# Reading a minibinder's interface with glycerol dehydrogenase

The starting design is a 75-residue minibinder that rests its strands and loops against helices and loops of the target, an archaeal glycerol dehydrogenase.

Target sequence: MVKVLTKIFATPSKYVQGLGAINELGKHVKDLGKKAFIMGGPTAISLTEEFIRKSLKENGVEIVGINKTVKECTHEAINRLSKEGKDKGADVIIGVGGGKAVDTAKAVAWKMGGLPVAMVPTQCATNADASALSVVYTEKHEFVEYLVYPKHPELVLVDTNIVGRCPVKFLVQGMGDALACKFEAEACKASSSPSFLGGLATDAGLALAYVCFENLMKYGLLAKRAMEIGAVTPAVEKIIESIKLLSGVGWEVNGLAAAHAIHNGLTILPGLHGEHGEIVAFGTIAQLVLENRLPEEIYSIVDWCIKVGLPTTLSELGLAGVKKEDLMKAAEKACDPKDTMGNMPFSITPEMVLDAILVADSIGKERKKVLT

Starting binder: SEEKTKEFDGSDKRVKFKDDGDEIELSFFDDNRIVWAEFNGDPDDIDVKLLKNNDKEVINRVKYKDKTYIIIVRR

Predicted complex (target, then binder):
Amino acid sequence: MVKVLTKIFATPSKYVQGLGAINELGKHVKDLGKKAFIMGGPTAISLTEEFIRKSLKENGVEIVGINKTVKECTHEAINRLSKEGKDKGADVIIGVGGGKAVDTAKAVAWKMGGLPVAMVPTQCATNADASALSVVYTEKHEFVEYLVYPKHPELVLVDTNIVGRCPVKFLVQGMGDALACKFEAEACKASSSPSFLGGLATDAGLALAYVCFENLMKYGLLAKRAMEIGAVTPAVEKIIESIKLLSGVGWEVNGLAAAHAIHNGLTILPGLHGEHGEIVAFGTIAQLVLENRLPEEIYSIVDWCIKVGLPTTLSELGLAGVKKEDLMKAAEKACDPKDTMGNMPFSITPEMVLDAILVADSIGKERKKVLT
Amino acid sequence: SEEKTKEFDGSDKRVKFKDDGDEIELSFFDDNRIVWAEFNGDPDDIDVKLLKNNDKEVINRVKYKDKTYIIIVRR
């Protein structure tokens, strides 16, 4: 058992958000380097390239290369792009796109000797741009390892004219992942469990998680409605910030618990259908059941999930016909000692997890009848 | 391989259309440049290029695999 006596709070050096923020990219990057190597997937680069070129040129930052071949964060891509960046004399790395692009850019910057790295997300399904971690896969999308860095990105710059107009499904997925942040932070605080940074949560870290949750409840549905018609409103701005910054820092500095562990357990099921944030949202409901929270709290969360379009039933996750013995295997995986279930402030068995999943499913079915 | 033309009047900043069983959804900036495109809900492997932007029209090219669309928004 590790004894942790210190609190740790760590973040990106600078977070920038707003309409047209990409036009300020060069203003912020000039403090980081003078020779930028830019990388991302073809879509993300095509959406942003002219803005990036103009802003960097106006601020005296030379573009030494733009590589638009990133599809997956792989060791091959990291090695190839690090060599290209070195050969071109880059002193700052800019990652453009979704989680795969930002994870690759972090890894390349680190492999190049810990260069400054700036993140320009184009969508909000994930919050990977704010963390000191990359997930490495094979070209066949099989998990290899986590790369964990001693520093965070120097800049995360979110242009809400781009991110606030992304596919609406990405907003919903990002909200689902962000939903867990407060509840898992509370569990880790109650158990005195160290975060991914190896320390206890600060009041600053916890405040991020609570504000994130408050914003989701107040503005989540409004933001979804606005994005459905192509409007970037104050609600959209608040939800994007909650996903990218508040939960993006909050999960890492506060820790994870049952919601993410249940997500990880469910991923072994071959019929599983849903993106990370969608599965995490269901895992959050199951965590609330495990915690024996009051019905009015659980129902309010389930109702919110239904209204914003997050799954609340096993059927919505592609698991309508799942056998109980297969769910037990998922529950056993969720209880893996290497996972975060042990951060719950009480002992949890696979049988308790199985029951919590089934009860969450039952509640979801009942609430859908009431609300529809 | 074939180019197809779609015209919009710029009133909606998020539009959908169908082509040969595929559903295409486009999102625009306020100035009618394309900001996002999805093919059957897939936003990946999209190439968007601004071809023309003047007082009368904004023309974007959207490519997905071997399909090309010329998107005209008339002001």
């Amino acid at each position: 058992m590790v004894k942790v006596l210190t609190k740790i709070f760590a973040t990106p050096s600078k977070y920038v958000q707003g309409l047209g923020a990409i036009n300020e990219l060069g203003k912020h990057v000039k403090d980081l380097g003078k020779k930028a190597f830019i990388m991302g997937g073809p879509t993300a680069i095509s959406l942003t390239e002219e803005f990036i070129r103009k802003s960097l040129k106006e601020n005296g930052v030379e573009i030494v290369g733009i590589n638009k071949t990133v599809k997956e964060c792989t060791h091959e891509a990291i090695n190839r792009l690090s060599k290209e960046g070195k050969d071109k004399g880059a002193d700052v790395i800019i990652g453009v796109g979704g989680g795969k692009a930002v994870d690759t850019a972090k890894a390349v910057a680190w492999k190049m000797g810990g260069l400054p790295v700036a993140m320009v997300p184009t969508q909000c399904a994930t919050n990977a741009d704010a963390s000191a971690l990359s997930v490495v896969y094979t070209e066949k999308h099989e998990f290899v390892e986590y790369l964990v860095y001693p520093k965070h990105p120097e800049l995360v710059l979110v242009d809400t004219n781009i991110v606030g107009r992304c596919p609406v499904k990405f907003l919903v997925q990002g909200m689902g992942d962000a939903l867990a942040c407060k509840f898992e932070a509370e569990a880790c605080k109650a158990s005195s469990s160290p975060s991914f940074l190896g320390g206890l949560a600060t009041d600053a870290g916890l405040a991020l998680a609570y504000v994130c949750f408050e914003n989701l409840m107040k503005y989540g549905l409004l933001a979804k409605r606005a994005m459905e018609i192509g409007a970037v409103t104050p609600a959209v701005e608040k939800i994007i910030e909650s996903i990218k910054l508040l939960s993006g820092v909050g999960w890492e500095v506060n820790g994870l618990a049952a919601a993410h562990a249940i997500h990880n357990g469910l991923t072994i099921l071959p019929g599983l259908h849903g993106e990370h944030g969608e599965i995490v949202a269901f895992g959050t409901i199951a965590q609330l059941v495990l915690e024996n929270r009051l019905p009015e709290e659980i129902y309010s969360i389930v109702d919110w999930c239904i209204k914003v379009g997050l799954p609340t039933t096993l059927s919505e996750l592609g698991l309508a016909g799942v056998k109980k013995e297969d769910l037990m295997k998922a529950a056993e995986k969720a209880c893996d000692p290497k996972d975060t279930m042990g951060n719950m402030p009480f002992s949890i068995t696979p049988e308790m997890v199985l029951d919590a999943i089934l009860v969450a499913d039952s509640i979801g079915k009942e609430r859908k009848k009431v609300l529809t | 391989s074939e180019e197809k033309t779609k015209e919009f009047d710029g009133s909606d900043k998020r539009v959908k259309f169908k082509d040969d069983g595929d559903e295409i959804e486009l999102s625009f900036f306020d100035d009618n440049r394309i900001v996002w495109a999805e093919f059957n809900g897939d936003p990946d492997d999209i190439d968007v290029k601004l071809l023309k932007n003047n007082d009368k029209e904004v023309i974007n090219r959207v490519k997905y695999k071997d399909k090309t669309y010329i998107i005209i928004v008339r002001r």

Binder Trp36 nestles among target residues including Leu47, Pro167 and Phe170. Binder Asp30 and Arg33 form salt bridges with target Arg165 and Glu50, respectively, while the binder's backbone hydrogen-bonds to target Thr43, Ser46, Arg165 and Lys169. All structures and outcomes here are computed, so experiments might show something different.

## F28L

What does F28L do to predicted binding?

Prediction: It leaves binding about the same. Binder position 28, in strand 3, hydrogen-bonds to target Arg165 through its backbone, which leucine does just as phenylalanine does. The starting design stays.

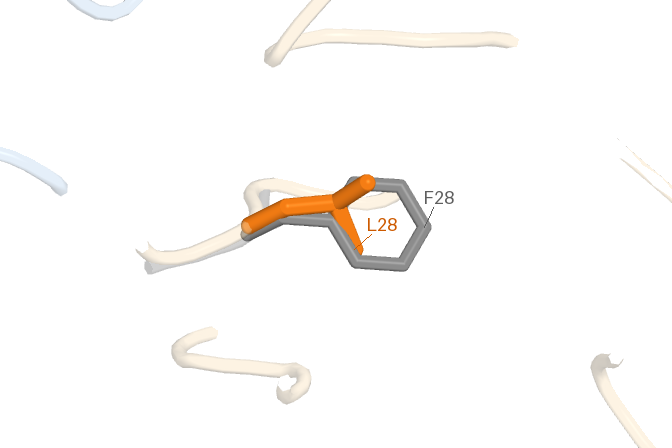
F28L, with the old side chain gray and the new one orange; target residues, blue in other close-ups, are too distant to be drawn. Dashes in these pictures mark polar contacts in a single prediction; the discussion ignores those that don't recur across predictions.

## R14V, E38M and D47E

Is modelled binding lower or higher after R14V, E38M and D47E?

Prediction: Higher. In strand 2, binder Val14 trades arginine's hydrogen bonds to the target backbone for nonpolar contact with target Ile229. Binder Met38 lies against target Pro167 like the glutamate it replaces, and binder position 47 still only grazes target Ser46. Binder Arg33 loses its salt bridge.

Matching nonpolar side chains to nonpolar surfaces may explain the gain, though no single replacement can be credited. All three carry forward.

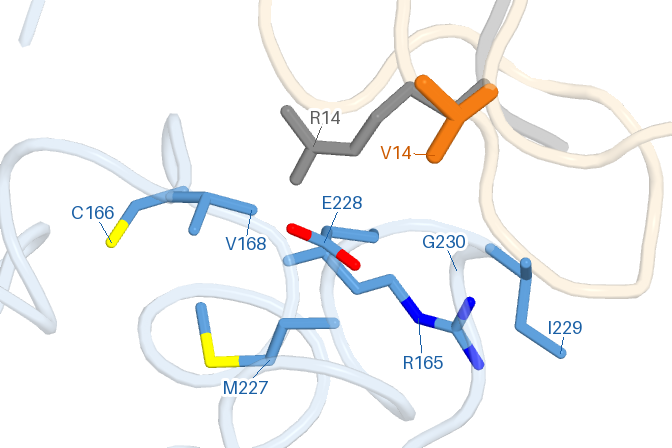
R14V beside target residues including Arg165, Met227, Glu228 and Ile229.

## F29M

Is the F29M mutant a predicted improvement over the best design so far?

Prediction: Yes, an improvement. This binder loop residue keeps its contacts with target Phe51 and Asn161 but leaves Ile162. Binder Arg33 regains its salt bridge to target Glu50, while binder Ser27 loses a hydrogen bond. Flexible methionine may let the loop settle more comfortably, and it is kept.

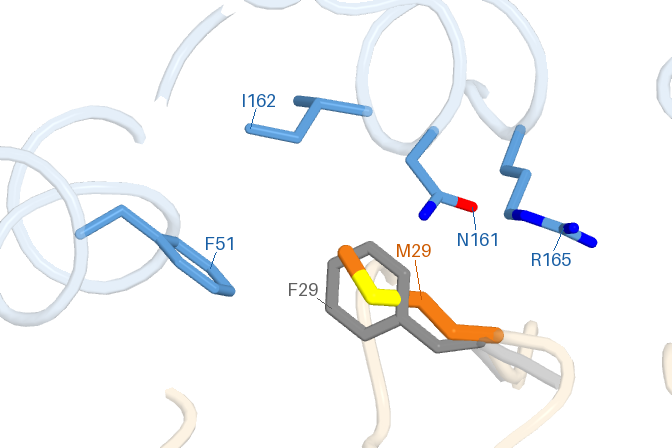
F29M with target Phe51, Asn161, Ile162 and Arg165.

## V35A, I46L and V48L

Should we expect V35A, I46L and V48L to boost binding?

Prediction: No, expect essentially no change. In strand 4, the smaller binder Ala35 loses target Ile162 but still meets Arg165. In strand 5, binder Leu46 adds a backbone hydrogen bond with target Thr43, and binder Leu48 preserves valine's contacts. Gains and losses may cancel, and the mutant is set aside.

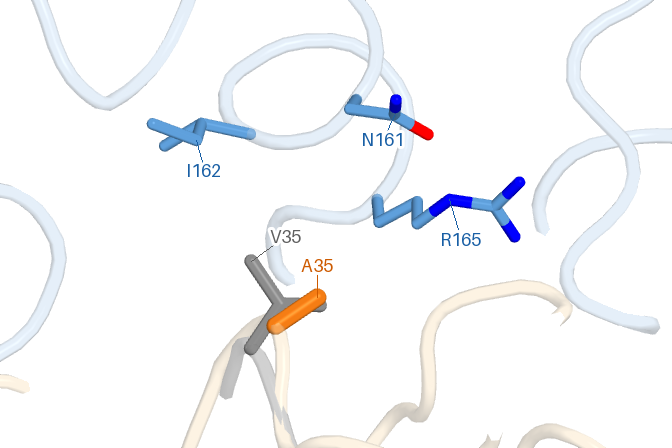
V35A with target Asn161, Ile162 and Arg165.

## R33T

Is the computed effect of R33T on affinity enhancing, neutral or detrimental?

Prediction: Detrimental. From its loop, binder Arg33 pairs with target Glu50 and leans on Phe51. Threonine makes no lasting target contact, probably because it is short and uncharged. Arginine stays.

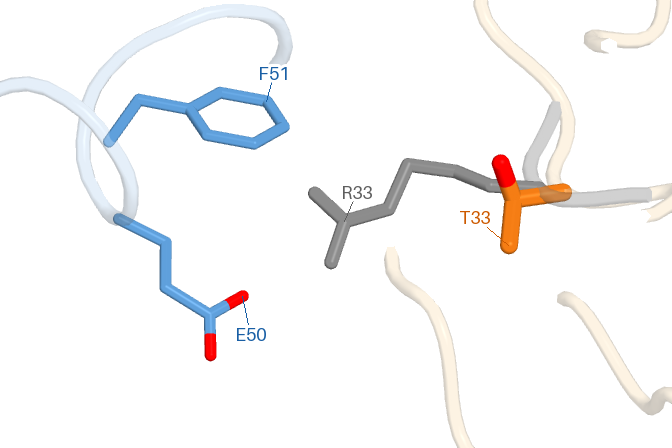
R33T with target Glu50 and Phe51.

## V14H

What does V14H do to predicted binding?

Prediction: It impairs binding. Binder Val14 sits against target Ile229, whereas histidine only brushes that residue and its neighbours. A larger, more polar ring seems a poorer partner for isoleucine, so valine stays.

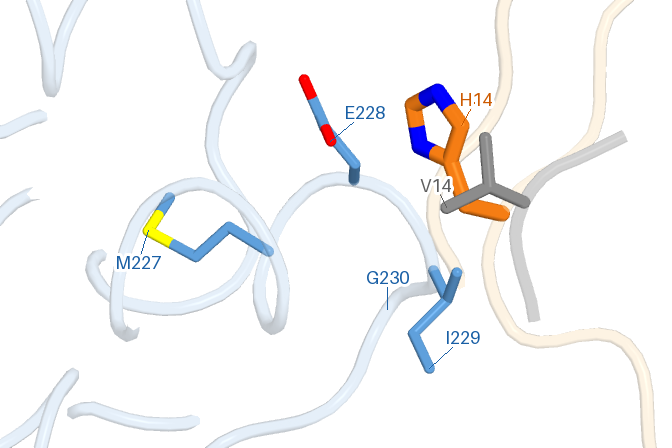
V14H with target Met227, Glu228, Ile229 and Gly230.

## V14N, M29D and R33K

Is modelled binding lower or higher after V14N, M29D and R33K?

Prediction: Much lower. Binder Asn14 exchanges contact with target Ile229 for hydrogen bonds to the backbone of target Met227 and Glu228. Binder Asp29 leaves target Phe51 and Asn161 for Arg165, and binder Lys33 loses the salt bridge despite its positive charge.

The new polar contacts apparently cannot repay these losses, though the blame cannot be divided among the replacements. None is kept.

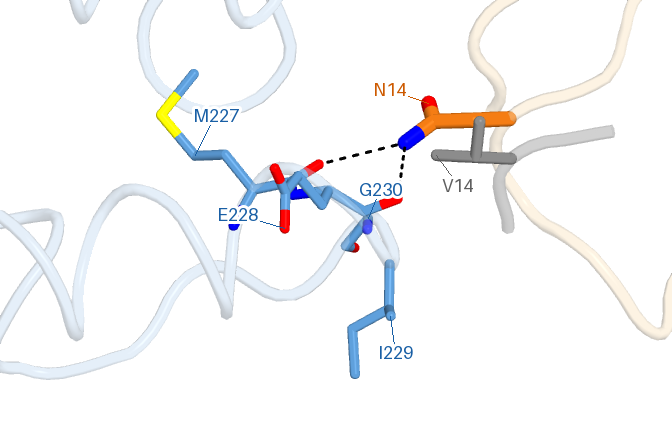
V14N with target Met227, Glu228, Ile229 and Gly230.

## V14E

Is the V14E mutant a predicted improvement over the best design so far?

Prediction: No, it is a large step backward. Binder Glu14 still touches target Ile229 and also reaches Gly230, but binder Phe28 loses its backbone hydrogen bond to target Arg165. A negative charge may be costly against a nonpolar side chain and near target Glu228. Valine remains.

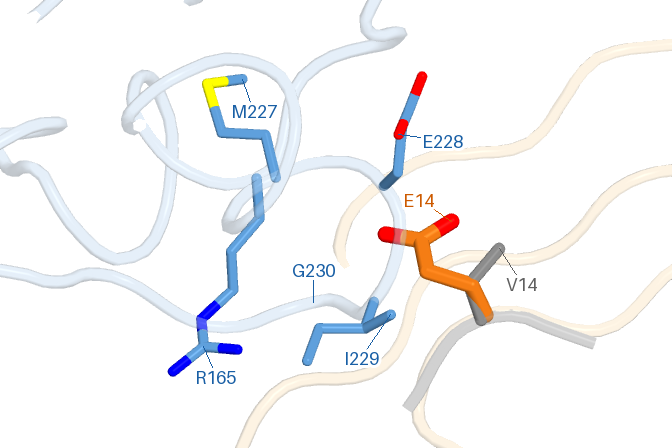
V14E with target Arg165 and Met227 through Gly230.

## F28W

Should we expect F28W to boost binding?

Prediction: No, expect a decline. The backbone hydrogen bond to target Arg165 survives, but binder Lys13 now lies near that arginine, bringing like charges together. The bulkier ring may disturb the binder's own packing. Phenylalanine stays.

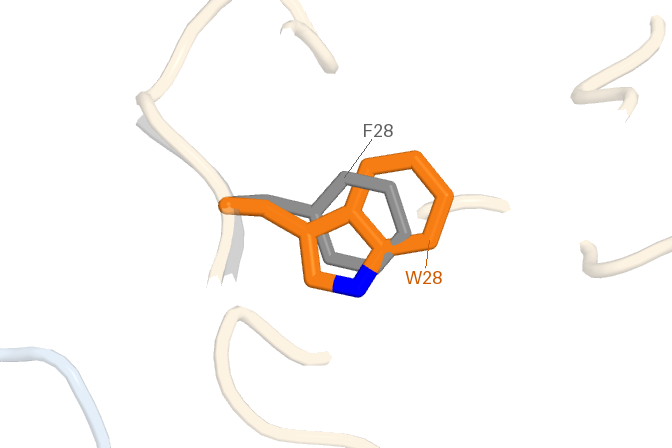
F28W, with no target residue near enough to be drawn.

## M38R

Is the computed effect of M38R on affinity enhancing, neutral or detrimental?

Prediction: Strongly detrimental. Both side chains reach from binder strand 4 to target Pro167, so the contacts alone do not explain the drop. A positive charge may be unwelcome beside that proline and target Lys169. Methionine stays.

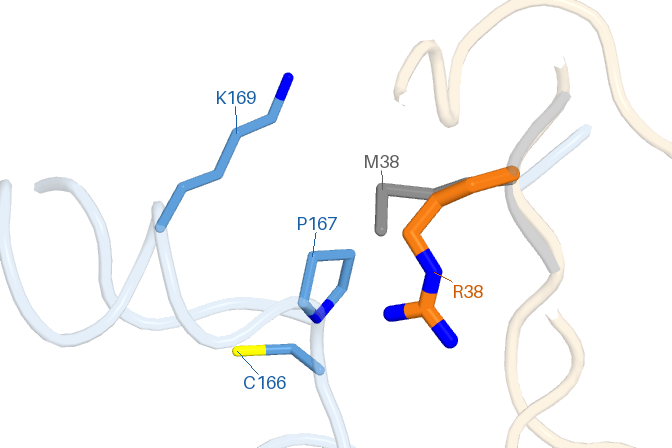
M38R with target Cys166, Pro167 and Lys169.

## R33Y

What does R33Y do to predicted binding?

Prediction: It greatly impairs binding. The mutant cannot be placed reliably on the target, so its contacts are unknown. Tyrosine lacks the charge that pairs binder Arg33 with target Glu50, which probably contributes. Arginine is retained.

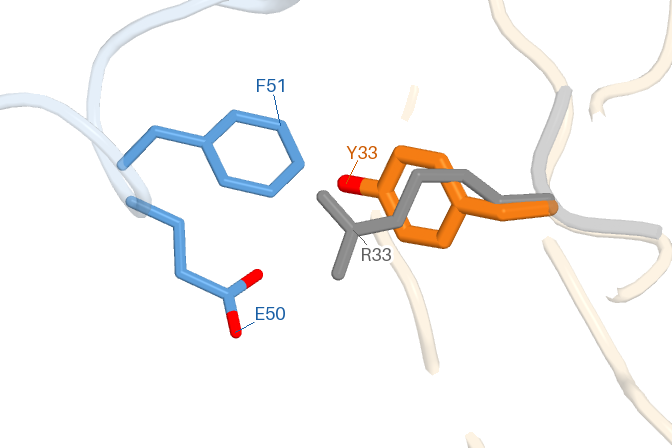
R33Y with target Glu50 and Phe51.

## F28E

Is modelled binding lower or higher after F28E?

Prediction: Much lower. No trustworthy bound arrangement emerges. Since binder Phe28 meets the target only through its backbone, its ring may support the binder's own fold, a role that would suit charged glutamate poorly. The replacement is dropped.

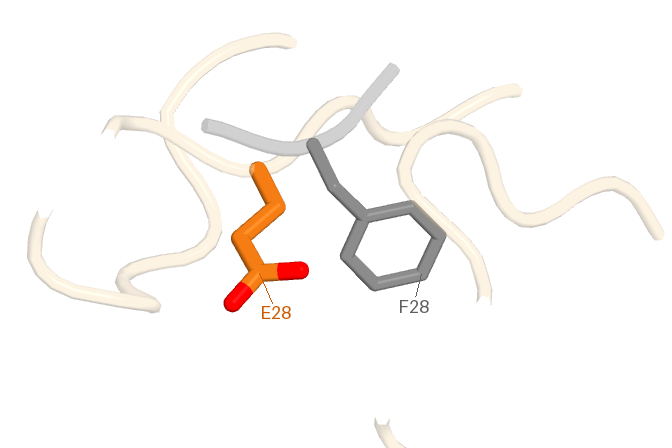
F28E, with no target residue within drawing distance.

## K13W, V14F and W36F

Is the mutant with K13W, V14F and W36F a predicted improvement over the best design so far?

Prediction: No, it is a large step backward, and its position on the target is uncertain. Beforehand, binder Lys13 skims target Ile229, binder Val14 rests against it, and binder Trp36 spans a broad patch. Shrinking the tryptophan could leave a gap, and the other new rings could crowd the interface, but these effects cannot be separated. None carries forward.

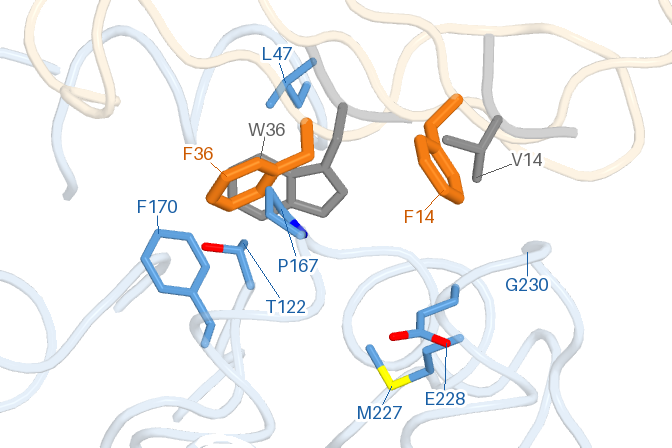
W36F and V14F with target residues including Leu47, Pro167, Phe170 and Glu228.

## E25F

Should we expect E25F to boost binding?

Prediction: Yes, a boost is likely. Binder Glu25, in strand 3, has no lasting target contact, whereas phenylalanine reaches target Pro167. Binder Ser27 and Trp36 also gain hydrogen bonds to the backbone of target Arg165 and Thr122, respectively. Aromatic rings stack well against proline, which plausibly helps here. This mutant becomes the best design so far.

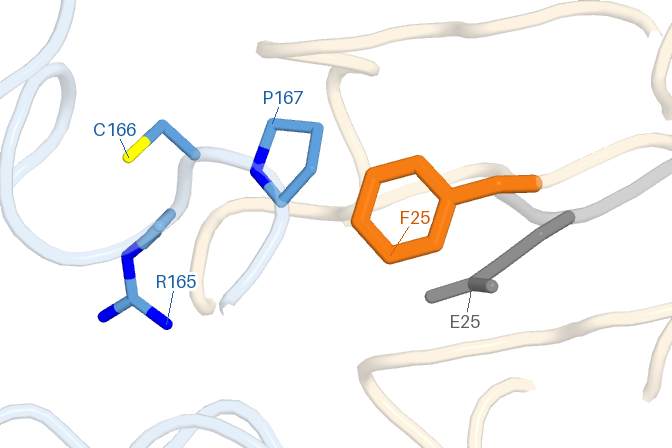
E25F with target Arg165, Cys166 and Pro167.

## G41D

Is the computed effect of G41D on affinity enhancing, neutral or detrimental?

Prediction: Neutral. With either residue, this binder loop hydrogen-bonds to target Lys169 through its backbone. Aspartate forms no salt bridge with the lysine, which may be why it adds little. Glycine stays.

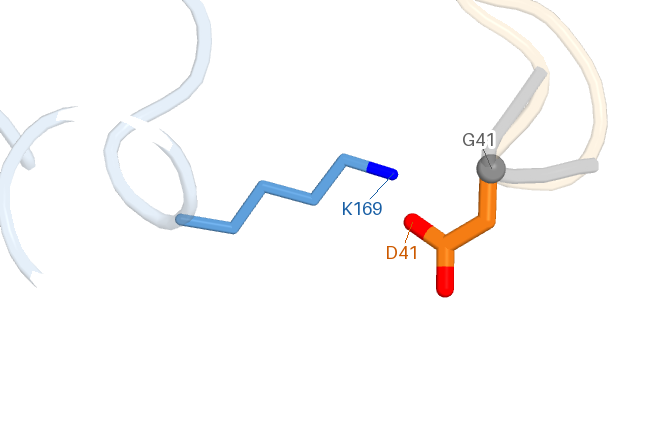
G41D with target Lys169.

## The final design

The best design overall carries R14V, E25F, F29M, E38M and D47E. It is predicted to bind far better than the starting design, and its interface is modelled with confidence.

Final binder: SEEKTKEFDGSDKVVKFKDDGDEIFLSFMDDNRIVWAMFNGDPDDIEVKLLKNNDKEVINRVKYKDKTYIIIVRR

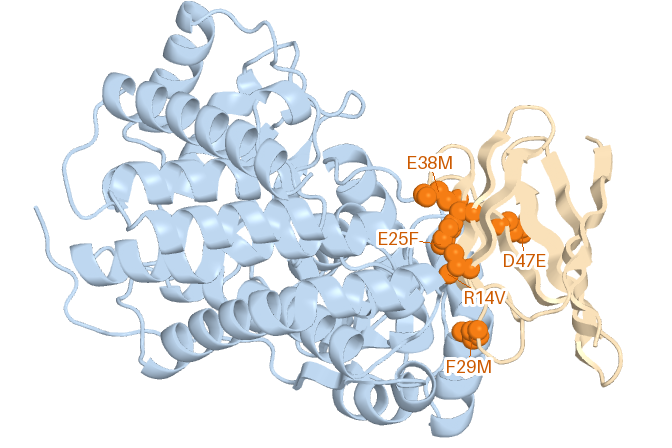
The final complex, with the target pale blue, the binder pale orange and side chains that differ from the start as orange spheres.

## What this target wants from a binder

The predictions favor nonpolar side chains around target Pro167: phenylalanine at binder position 25, methionine at 38 and tryptophan at 36, although the tryptophan is never varied alone. They also favor compact valine at binder position 14 against target Ile229, and flexible methionine at binder position 29 against target Phe51.

Among polar contacts, they favor arginine at binder position 33, long enough to pair with target Glu50 while touching Phe51. The final design also retains the salt bridge from binder Asp30 to target Arg165, and backbone hydrogen bonds from strand 5 to target Thr43 and Ser46.

On the binder, the predictions discourage histidine or glutamate at 14, threonine or tyrosine at 33, and arginine at 38. Position 28 accepts phenylalanine or leucine but fares worse with tryptophan and far worse with glutamate, so a side chain can matter even where only the backbone meets the target.